# Substitutions in an antibody Fv against a DUF2635 protein

The starting design is an antibody Fv modelled against a DUF2635 domain-containing protein from Enterobacterales.

Target sequence: MFVVPAPERAVREPNSMRMLPDSGAWVPRNAFWLRRLRFKDVLEIPPPSKPAATRQTSAPAALSKQESSS

Starting design: VH: DVQLQQSGAELVRPGASVKLSCKASGYTFTDNYMHWVKQTPVHGLEWIGAIYPEDGSTAYSQKFKGKATKTADKSSSTAYMELRSLTSEDSAVYYCTIERASSSKLDYWGQGTLVTVSS VL: DIVMTQSPKSMSMSVGERVTLSCKASENINNFLSWYQQKPEQSPKLLIYGASKRYTGVPDRFTGSGSATDFTLTLSSVQAEDLADYYCGQSYNYPYTFGAGTKLELK

Structure prediction before any mutation:
Amino acid sequence: MFVVPAPERAVREPNSMRMLPDSGAWVPRNAFWLRRLRFKDVLEIPPPSKPAATRQTSAPAALSKQESSS
Amino acid sequence: DVQLQQSGAELVRPGASVKLSCKASGYTFTDNYMHWVKQTPVHGLEWIGAIYPEDGSTAYSQKFKGKATKTADKSSSTAYMELRSLTSEDSAVYYCTIERASSSKLDYWGQGTLVTVSS
Amino acid sequence: DIVMTQSPKSMSMSVGERVTLSCKASENINNFLSWYQQKPEQSPKLLIYGASKRYTGVPDRFTGSGSATDFTLTLSSVQAEDLADYYCGQSYNYPYTFGAGTKLELK
């Protein structure tokens, strides 16, 4: 799955010890990442796609991708 | 209530080993990083390393590789750090502290364990 | 390793004064900076995280600001109970590193 950090969250993966980039990354559907989704620490979004699936990326300032805080 | 209770002060001789403990309560022990920090007047606060108790993944500061070994016991919610081949340079206060997997903050600290290595 | 440089090393002031402490990182750490207060015989206590976010229970007189490499902690009106050592620490990359601290003293 492709995920980004939720607003104001910083997630470090325990096996690699790497910080999840603000632009997102491909991550496995393992227990760690599924907990991050369940706790709304990350958001699952459509991955950066090849030309056939264009998103509106012309504006650098996106609205906050806030799920309700909890 | 989150609490970190560290083991008592240690007075040890050079060349010995010591195993420090940090018992956690009031949070999910396995889904948070446990960090260890050394404090001395000369060097200030020095990060030793972290452990993720869920799977036992660890990271160490290069300075402490070979000196420190971190483990965790999920059944007792206790983190451990063993210091080997002790010298006077290892005399310090050692803290355990928590970092949530979803934030970059060290918000709960144990009371510290004083280790004194006397020759 | 990311070097954290704090200034001043110590500062004497009177109750009610405005105080500004500096912390500089040797490389960009975005906003992954925390400020800690430590009193004698006590553990560090988290004051500020994410460069500017006040931790629970921290008085409004504490304000963190800055980003990238230059950070400040401001006390708008220092109280007697604020006399302590203050440390900054980065949590951008391992190893986590801390400044040498600033001691706040009463005149």

Every structure and binding outcome here is computed, not measured. Binder residues carry H: or L: for the heavy or light chain, and target residues have no prefix. Numbering is sequential along each chain.

H:Tyr33, H:Tyr52, H:Ser57 and L:Tyr94 gather around the target loop from Arg12 to Met17. H:Asp31 forms salt bridges with the helical residues Arg35 and Arg36. In CDR-H3, H:Ser102 and H:Ser103 hydrogen-bond to Ala10, backbone to backbone, while L:Lys53 pairs with Glu8.

## Round 1

In the H:Ser57His and L:Tyr96Trp variant, the predicted interaction with the target is greatly weakened. In the parent sequence, H:Ser57 in CDR-H2 hydrogen-bonds to Asn15 and the Pro14 backbone, while L:Tyr96 in CDR-L3 grazes Arg12. Larger rings may crowd this loop, but the variant cannot be placed reliably.

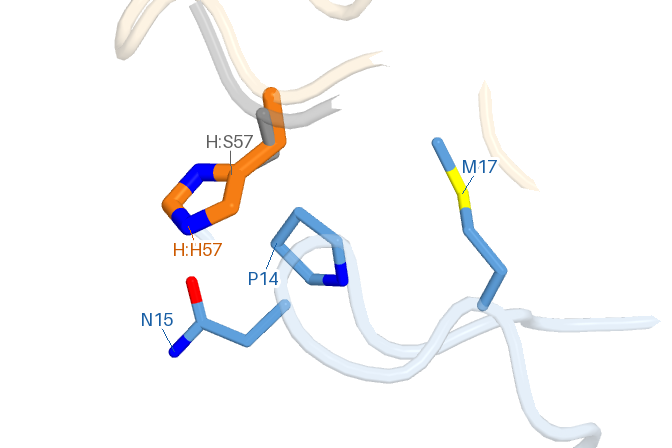
H:Ser57His near Pro14, Asn15 and Met17, with the old side chain gray, the new one orange and target residues blue. The close-ups each come from a single predicted structure, whose polar contacts are dashed; a bond that most other predictions lack is treated as absent in the text.

## Round 2

All told, the H:Ser57Ala and H:Ser103Pro variant is predicted to bind far more weakly, with no dependable pose. Alanine lacks the hydroxyl that reaches Pro14 and Asn15, and proline restricts the CDR-H3 backbone where it meets Ala10. Either change could be responsible.

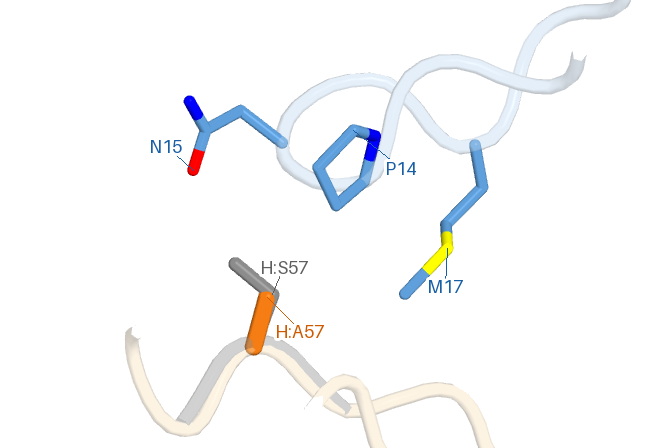
H:Ser57Ala near Pro14, Asn15 and Met17, with the variant laid onto the parent's pose.

## Round 3

Predicted binding after H:Asp31Gly and L:Asn93Ser: sharply reduced. Glycine removes the CDR-H1 carboxylate that pairs with Arg35 and Arg36, whereas L:Asn93 in CDR-L3 only brushes Arg12. The lost charge seems the likelier cause, although the substitutions are not separated and the new pose is uncertain.

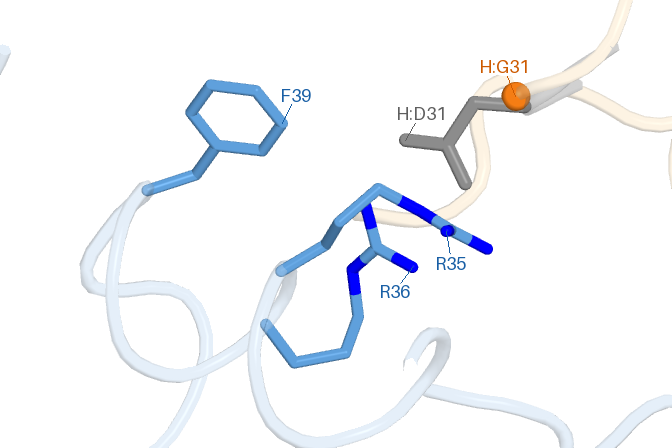
H:Asp31Gly near Arg35, Arg36 and Phe39, with the variant laid onto the parent's pose.

## Round 4

According to the prediction, H:Tyr33Ile with L:Tyr96Pro makes the binder worse at holding the target. H:Tyr33 in CDR-H1 lies against Arg12, Pro14 and Met17 and hydrogen-bonds to the Arg12 backbone. Isoleucine has neither the ring nor the hydroxyl, and proline may distort CDR-L3, but no trustworthy pose emerges to check either idea.

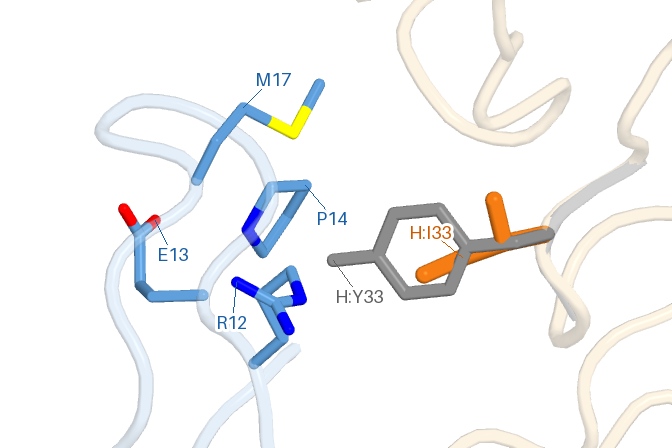
H:Tyr33Ile near Arg12, Glu13, Pro14 and Met17, with the variant laid onto the parent's pose.

## Round 5

Entry L:Tyr94Phe, predicted effect: favorable for binding. This CDR-L3 ring still rests against Arg12 and Met17 without its hydroxyl, and H:Glu99 gains a salt bridge to Arg12. The ring's own contacts are unchanged, so they do not explain the gain. The variant becomes the parent sequence.

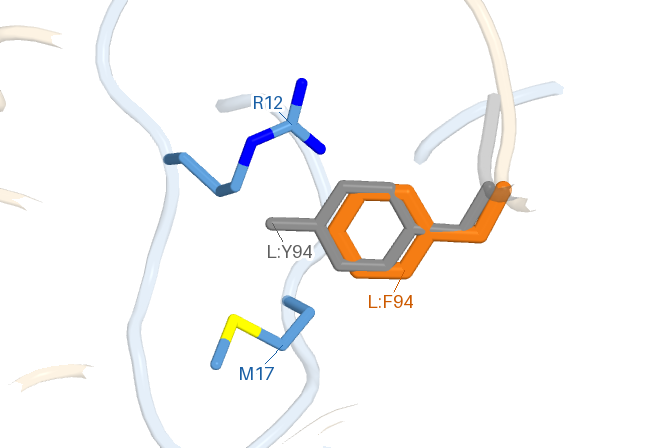
L:Tyr94Phe near Arg12 and Met17, with the old binder laid onto the new pose.

## Round 6

Introduced into the parent sequence, H:Ser102Gly produces a loss in predicted binding. Serine bonds to the Ala10 backbone and touches Asp41, while glycine only skims this surface. The pose shifts, breaking the links from H:Ser103 to Ala10 and H:Glu99 to Arg12. H:Arg100 gains a salt bridge to Asp41 but approaches the like charges of Arg9 and Arg36. Glycine may leave this version of CDR-H3 too flexible.

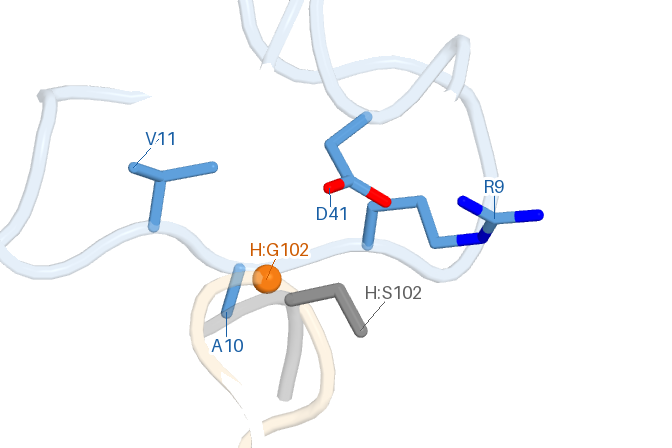
H:Ser102Gly near Arg9, Ala10, Val11 and Asp41.

## Round 7

In the H:Ala50Leu and L:Phe94Tyr variant, the modelled interaction is much weaker, and its geometry is unresolved. Tyrosine undoes the substitution from round 5. H:Ala50 in CDR-H2 sits just within reach of Met17, where leucine may be too bulky.

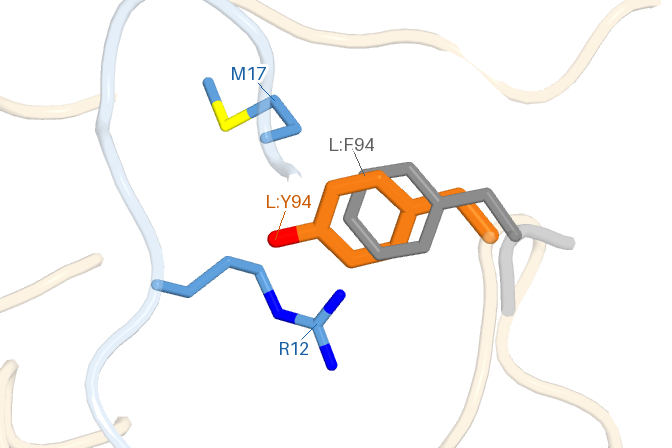
L:Phe94Tyr beside Arg12 and Met17.

## Round 8

Overall, the H:Asp55Tyr variant is expected to bind about as well as the parent sequence. Aspartate in CDR-H2 hardly reaches Pro14 and Asn15, while tyrosine lies against both. H:Ser57 trades packing against Pro14 for a hydrogen bond to its backbone, and H:Ala101 meets Phe32. The added contact brings no clear benefit, and the substitution is not kept.

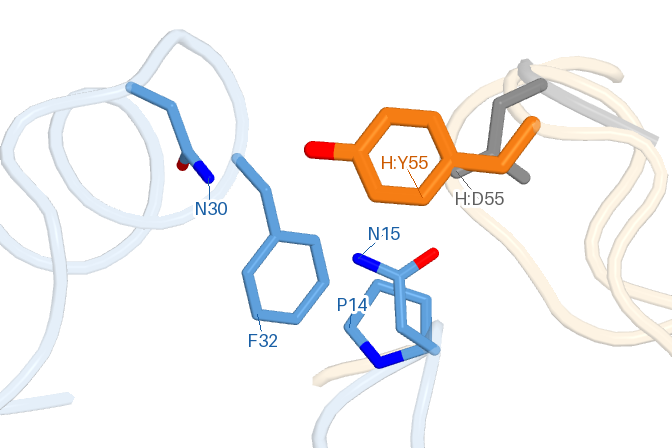
H:Asp55Tyr near Pro14, Asn15, Asn30 and Phe32.

## Round 9

Computed binding after H:Glu99Asp: essentially unchanged. The shorter CDR-H3 side chain loses its salt bridge to Arg12. L:Tyr96 also stops packing against that arginine, while the L:Tyr92 backbone gains a hydrogen bond to it. The salt bridge thus appears replaceable, and the parent sequence stays.

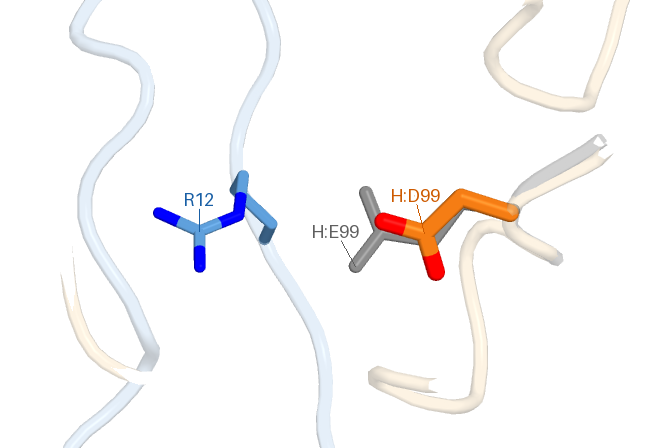
H:Glu99Asp near Arg12.

## Round 10

According to the prediction, H:Asp55Tyr with L:Tyr96Arg makes the binder better at holding the target. H:Tyr55 again covers Pro14 and Asn15, and H:Ser57 bonds to the Pro14 backbone. L:Tyr96, which in the current parent touches and hydrogen-bonds to Arg12, gives way to a positive charge beside that arginine. H:Glu99 now also packs against Arg12, and H:Ser102 comes away from Asp41.

Since H:Asp55Tyr alone is neutral, the gain seems to need L:Arg96, alone or in combination. Neighboring like charges normally repel, so the contacts do not readily explain it. Both substitutions are carried forward.

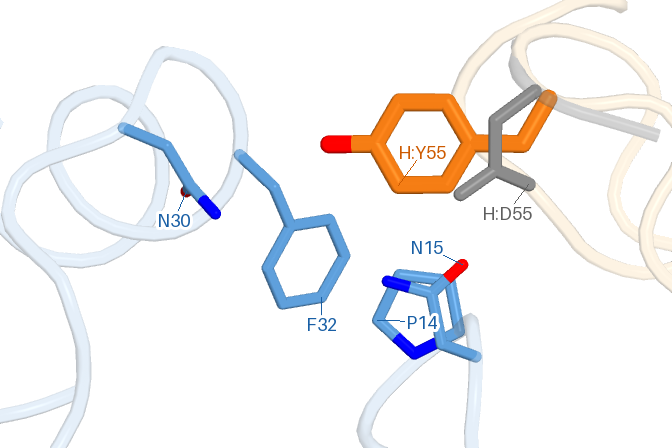
H:Asp55Tyr beside Pro14, Asn15, Asn30 and Phe32.

## Round 11

Entry H:Ser102Asp, predicted effect: neutral for binding. Aspartate keeps the backbone bond to Ala10 and adds contact with Asp41, whose matching negative charge may cancel any benefit. The substitution is not retained.

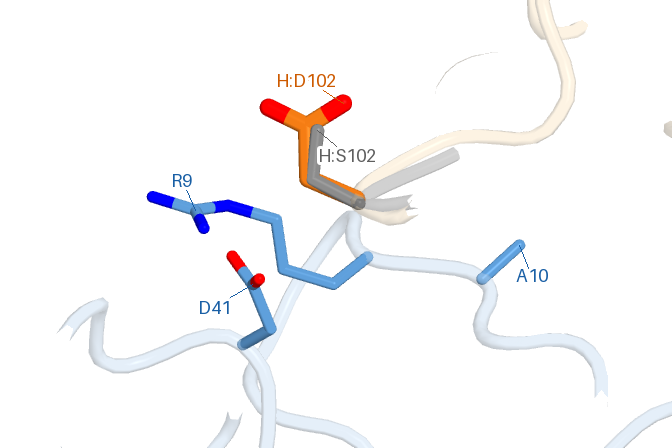
H:Ser102Asp near Arg9, Ala10 and Asp41.

## Round 12

Placed in the parent sequence, H:Asp31Asn produces a loss in computed binding. Asparagine still touches Arg35 and hydrogen-bonds to it, but the salt bridges to Arg35 and Arg36 vanish, as does the bond from H:Ser102 to Ala10. Because the side chains are similar in size, charge is probably what matters here, consistent with round 3.

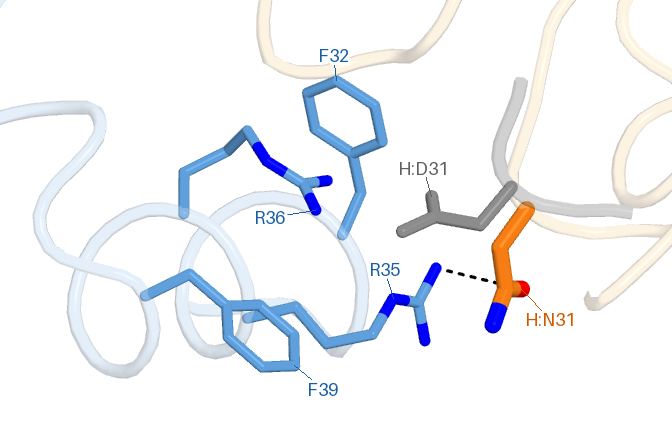
H:Asp31Asn near Phe32, Arg35, Arg36 and Phe39.

## Round 13

In the H:Ala101Pro and H:Ser102Gly variant, the predicted interaction is strengthened. Where alanine makes only glancing contact, proline settles against Phe32 and Arg36, and its backbone hydrogen-bonds to Arg36. Glycine gives up the Ala10 bond and the pose shifts. H:Arg100 meets Phe39 while nearing Arg9 and Arg36, H:Glu99 leaves Arg12, and H:Tyr33 no longer packs against it.

Glycine alone is unfavorable in round 6, on an earlier parent. Here it may let the loop accommodate the rigid proline, though proline is not tested separately. Both substitutions enter the parent sequence.

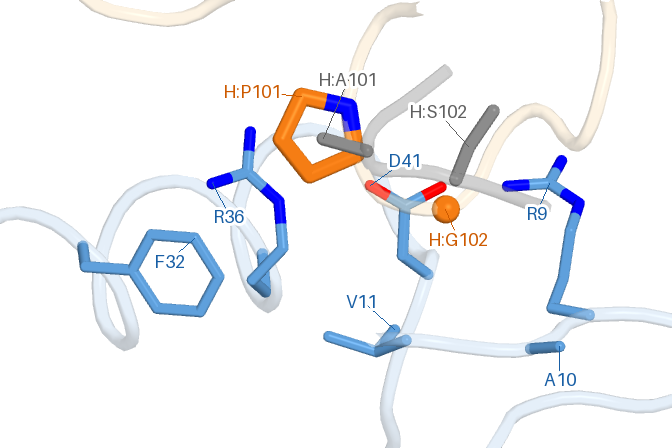
H:Ala101Pro and H:Ser102Gly near Arg9, Ala10, Val11, Phe32, Arg36 and Asp41.

## Round 14

All told, the L:Phe94Tyr variant is predicted to bind much like the parent sequence. Either ring rests on Arg12, so the advantage of phenylalanine in round 5 seems to depend on the surrounding sequence or pose. Phenylalanine stays.

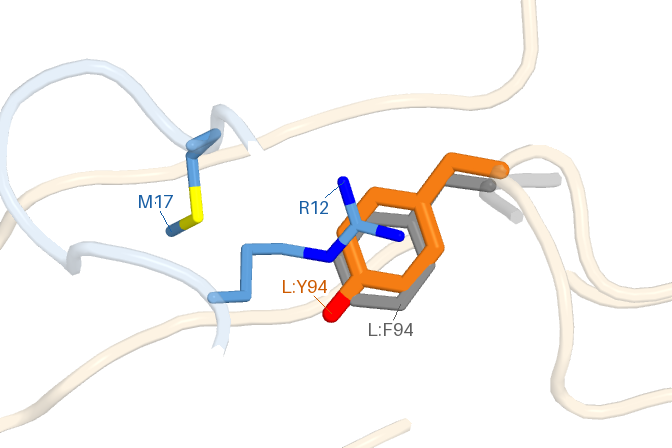
L:Phe94Tyr near Arg12 and Met17.

## Round 15

Predicted binding after H:Ser57Asp and L:Asn93Asp: greatly reduced, with no reliable placement. Charged aspartate cannot donate the hydrogen bond that H:Ser57 gives to the Pro14 backbone, while L:Asn93 has only marginal contact with Arg12. Every variant replacing H:Ser57 fares badly, which suggests serine matters, but each carries a second substitution.

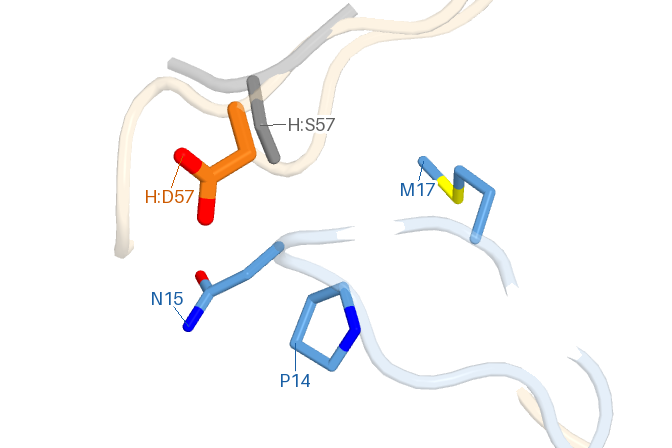
H:Ser57Asp near Pro14, Asn15 and Met17.

## Round 16

By prediction, H:Ser103Ala makes the binder no better or worse at holding the target. In the shifted CDR-H3, serine merely brushes Asp41 and alanine makes no steady contact, so the hydroxyl appears dispensable. The parent sequence is unchanged.

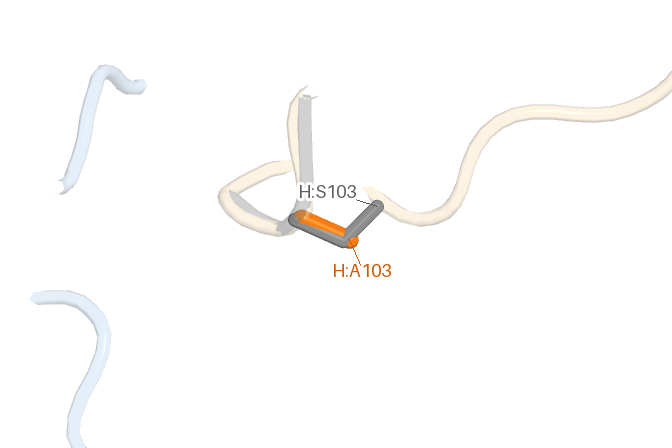
H:Ser103Ala, with no target residue close enough to draw.

## The final design and what the target favors

The best design comes from round 13 and carries H:Asp55Tyr, H:Ala101Pro, H:Ser102Gly, L:Tyr94Phe and L:Tyr96Arg. Its predicted binding is far better than that of the start, with moderate confidence in the modelled interface.

Final sequence: VH: DVQLQQSGAELVRPGASVKLSCKASGYTFTDNYMHWVKQTPVHGLEWIGAIYPEYGSTAYSQKFKGKATKTADKSSSTAYMELRSLTSEDSAVYYCTIERPGSSKLDYWGQGTLVTVSS VL: DIVMTQSPKSMSMSVGERVTLSCKASENINNFLSWYQQKPEQSPKLLIYGASKRYTGVPDRFTGSGSATDFTLTLSSVQAEDLADYYCGQSYNFPRTFGAGTKLELK

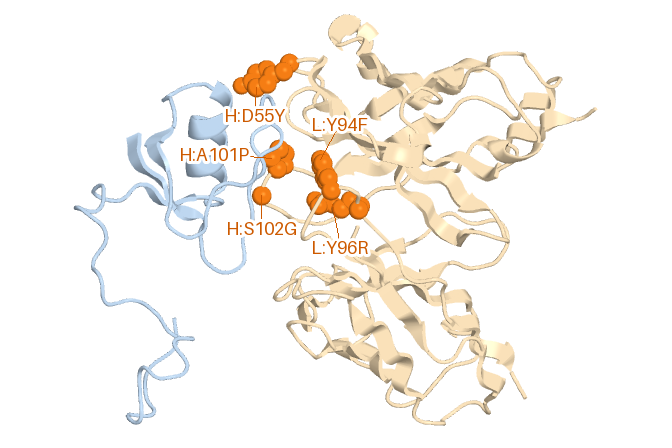
The final complex, with the target pale blue, the binder pale orange and side chains that differ from the start as orange spheres.

At the target's helix, the predictions favor negative charge beside ring-shaped side chains. H:Asp31 pairs with Arg35 and Arg36, H:Glu54 also pairs with Arg35, and H:Tyr52 and H:Pro101 cover Phe32. At the Arg12 to Met17 loop, they favor aromatic rings at H:33 and L:94 and probably a small hydrogen-bond donor at H:57. Salt bridges from H:Arg100 to Asp41 and L:Lys53 to Glu8, and L:Phe32 lying along Glu8 to Ala10, extend the interface but are not tested by substitution.

H:Tyr55 with L:Arg96, and H:Pro101 with H:Gly102, are favored as pairs. The predictions argue against removing the charge at H:31 or placing glycine at H:102 without the neighboring proline. Less certainly, because the evidence comes from double substitutions, they also disfavor replacing H:Ser57 or H:Tyr33 and adding bulk at H:50.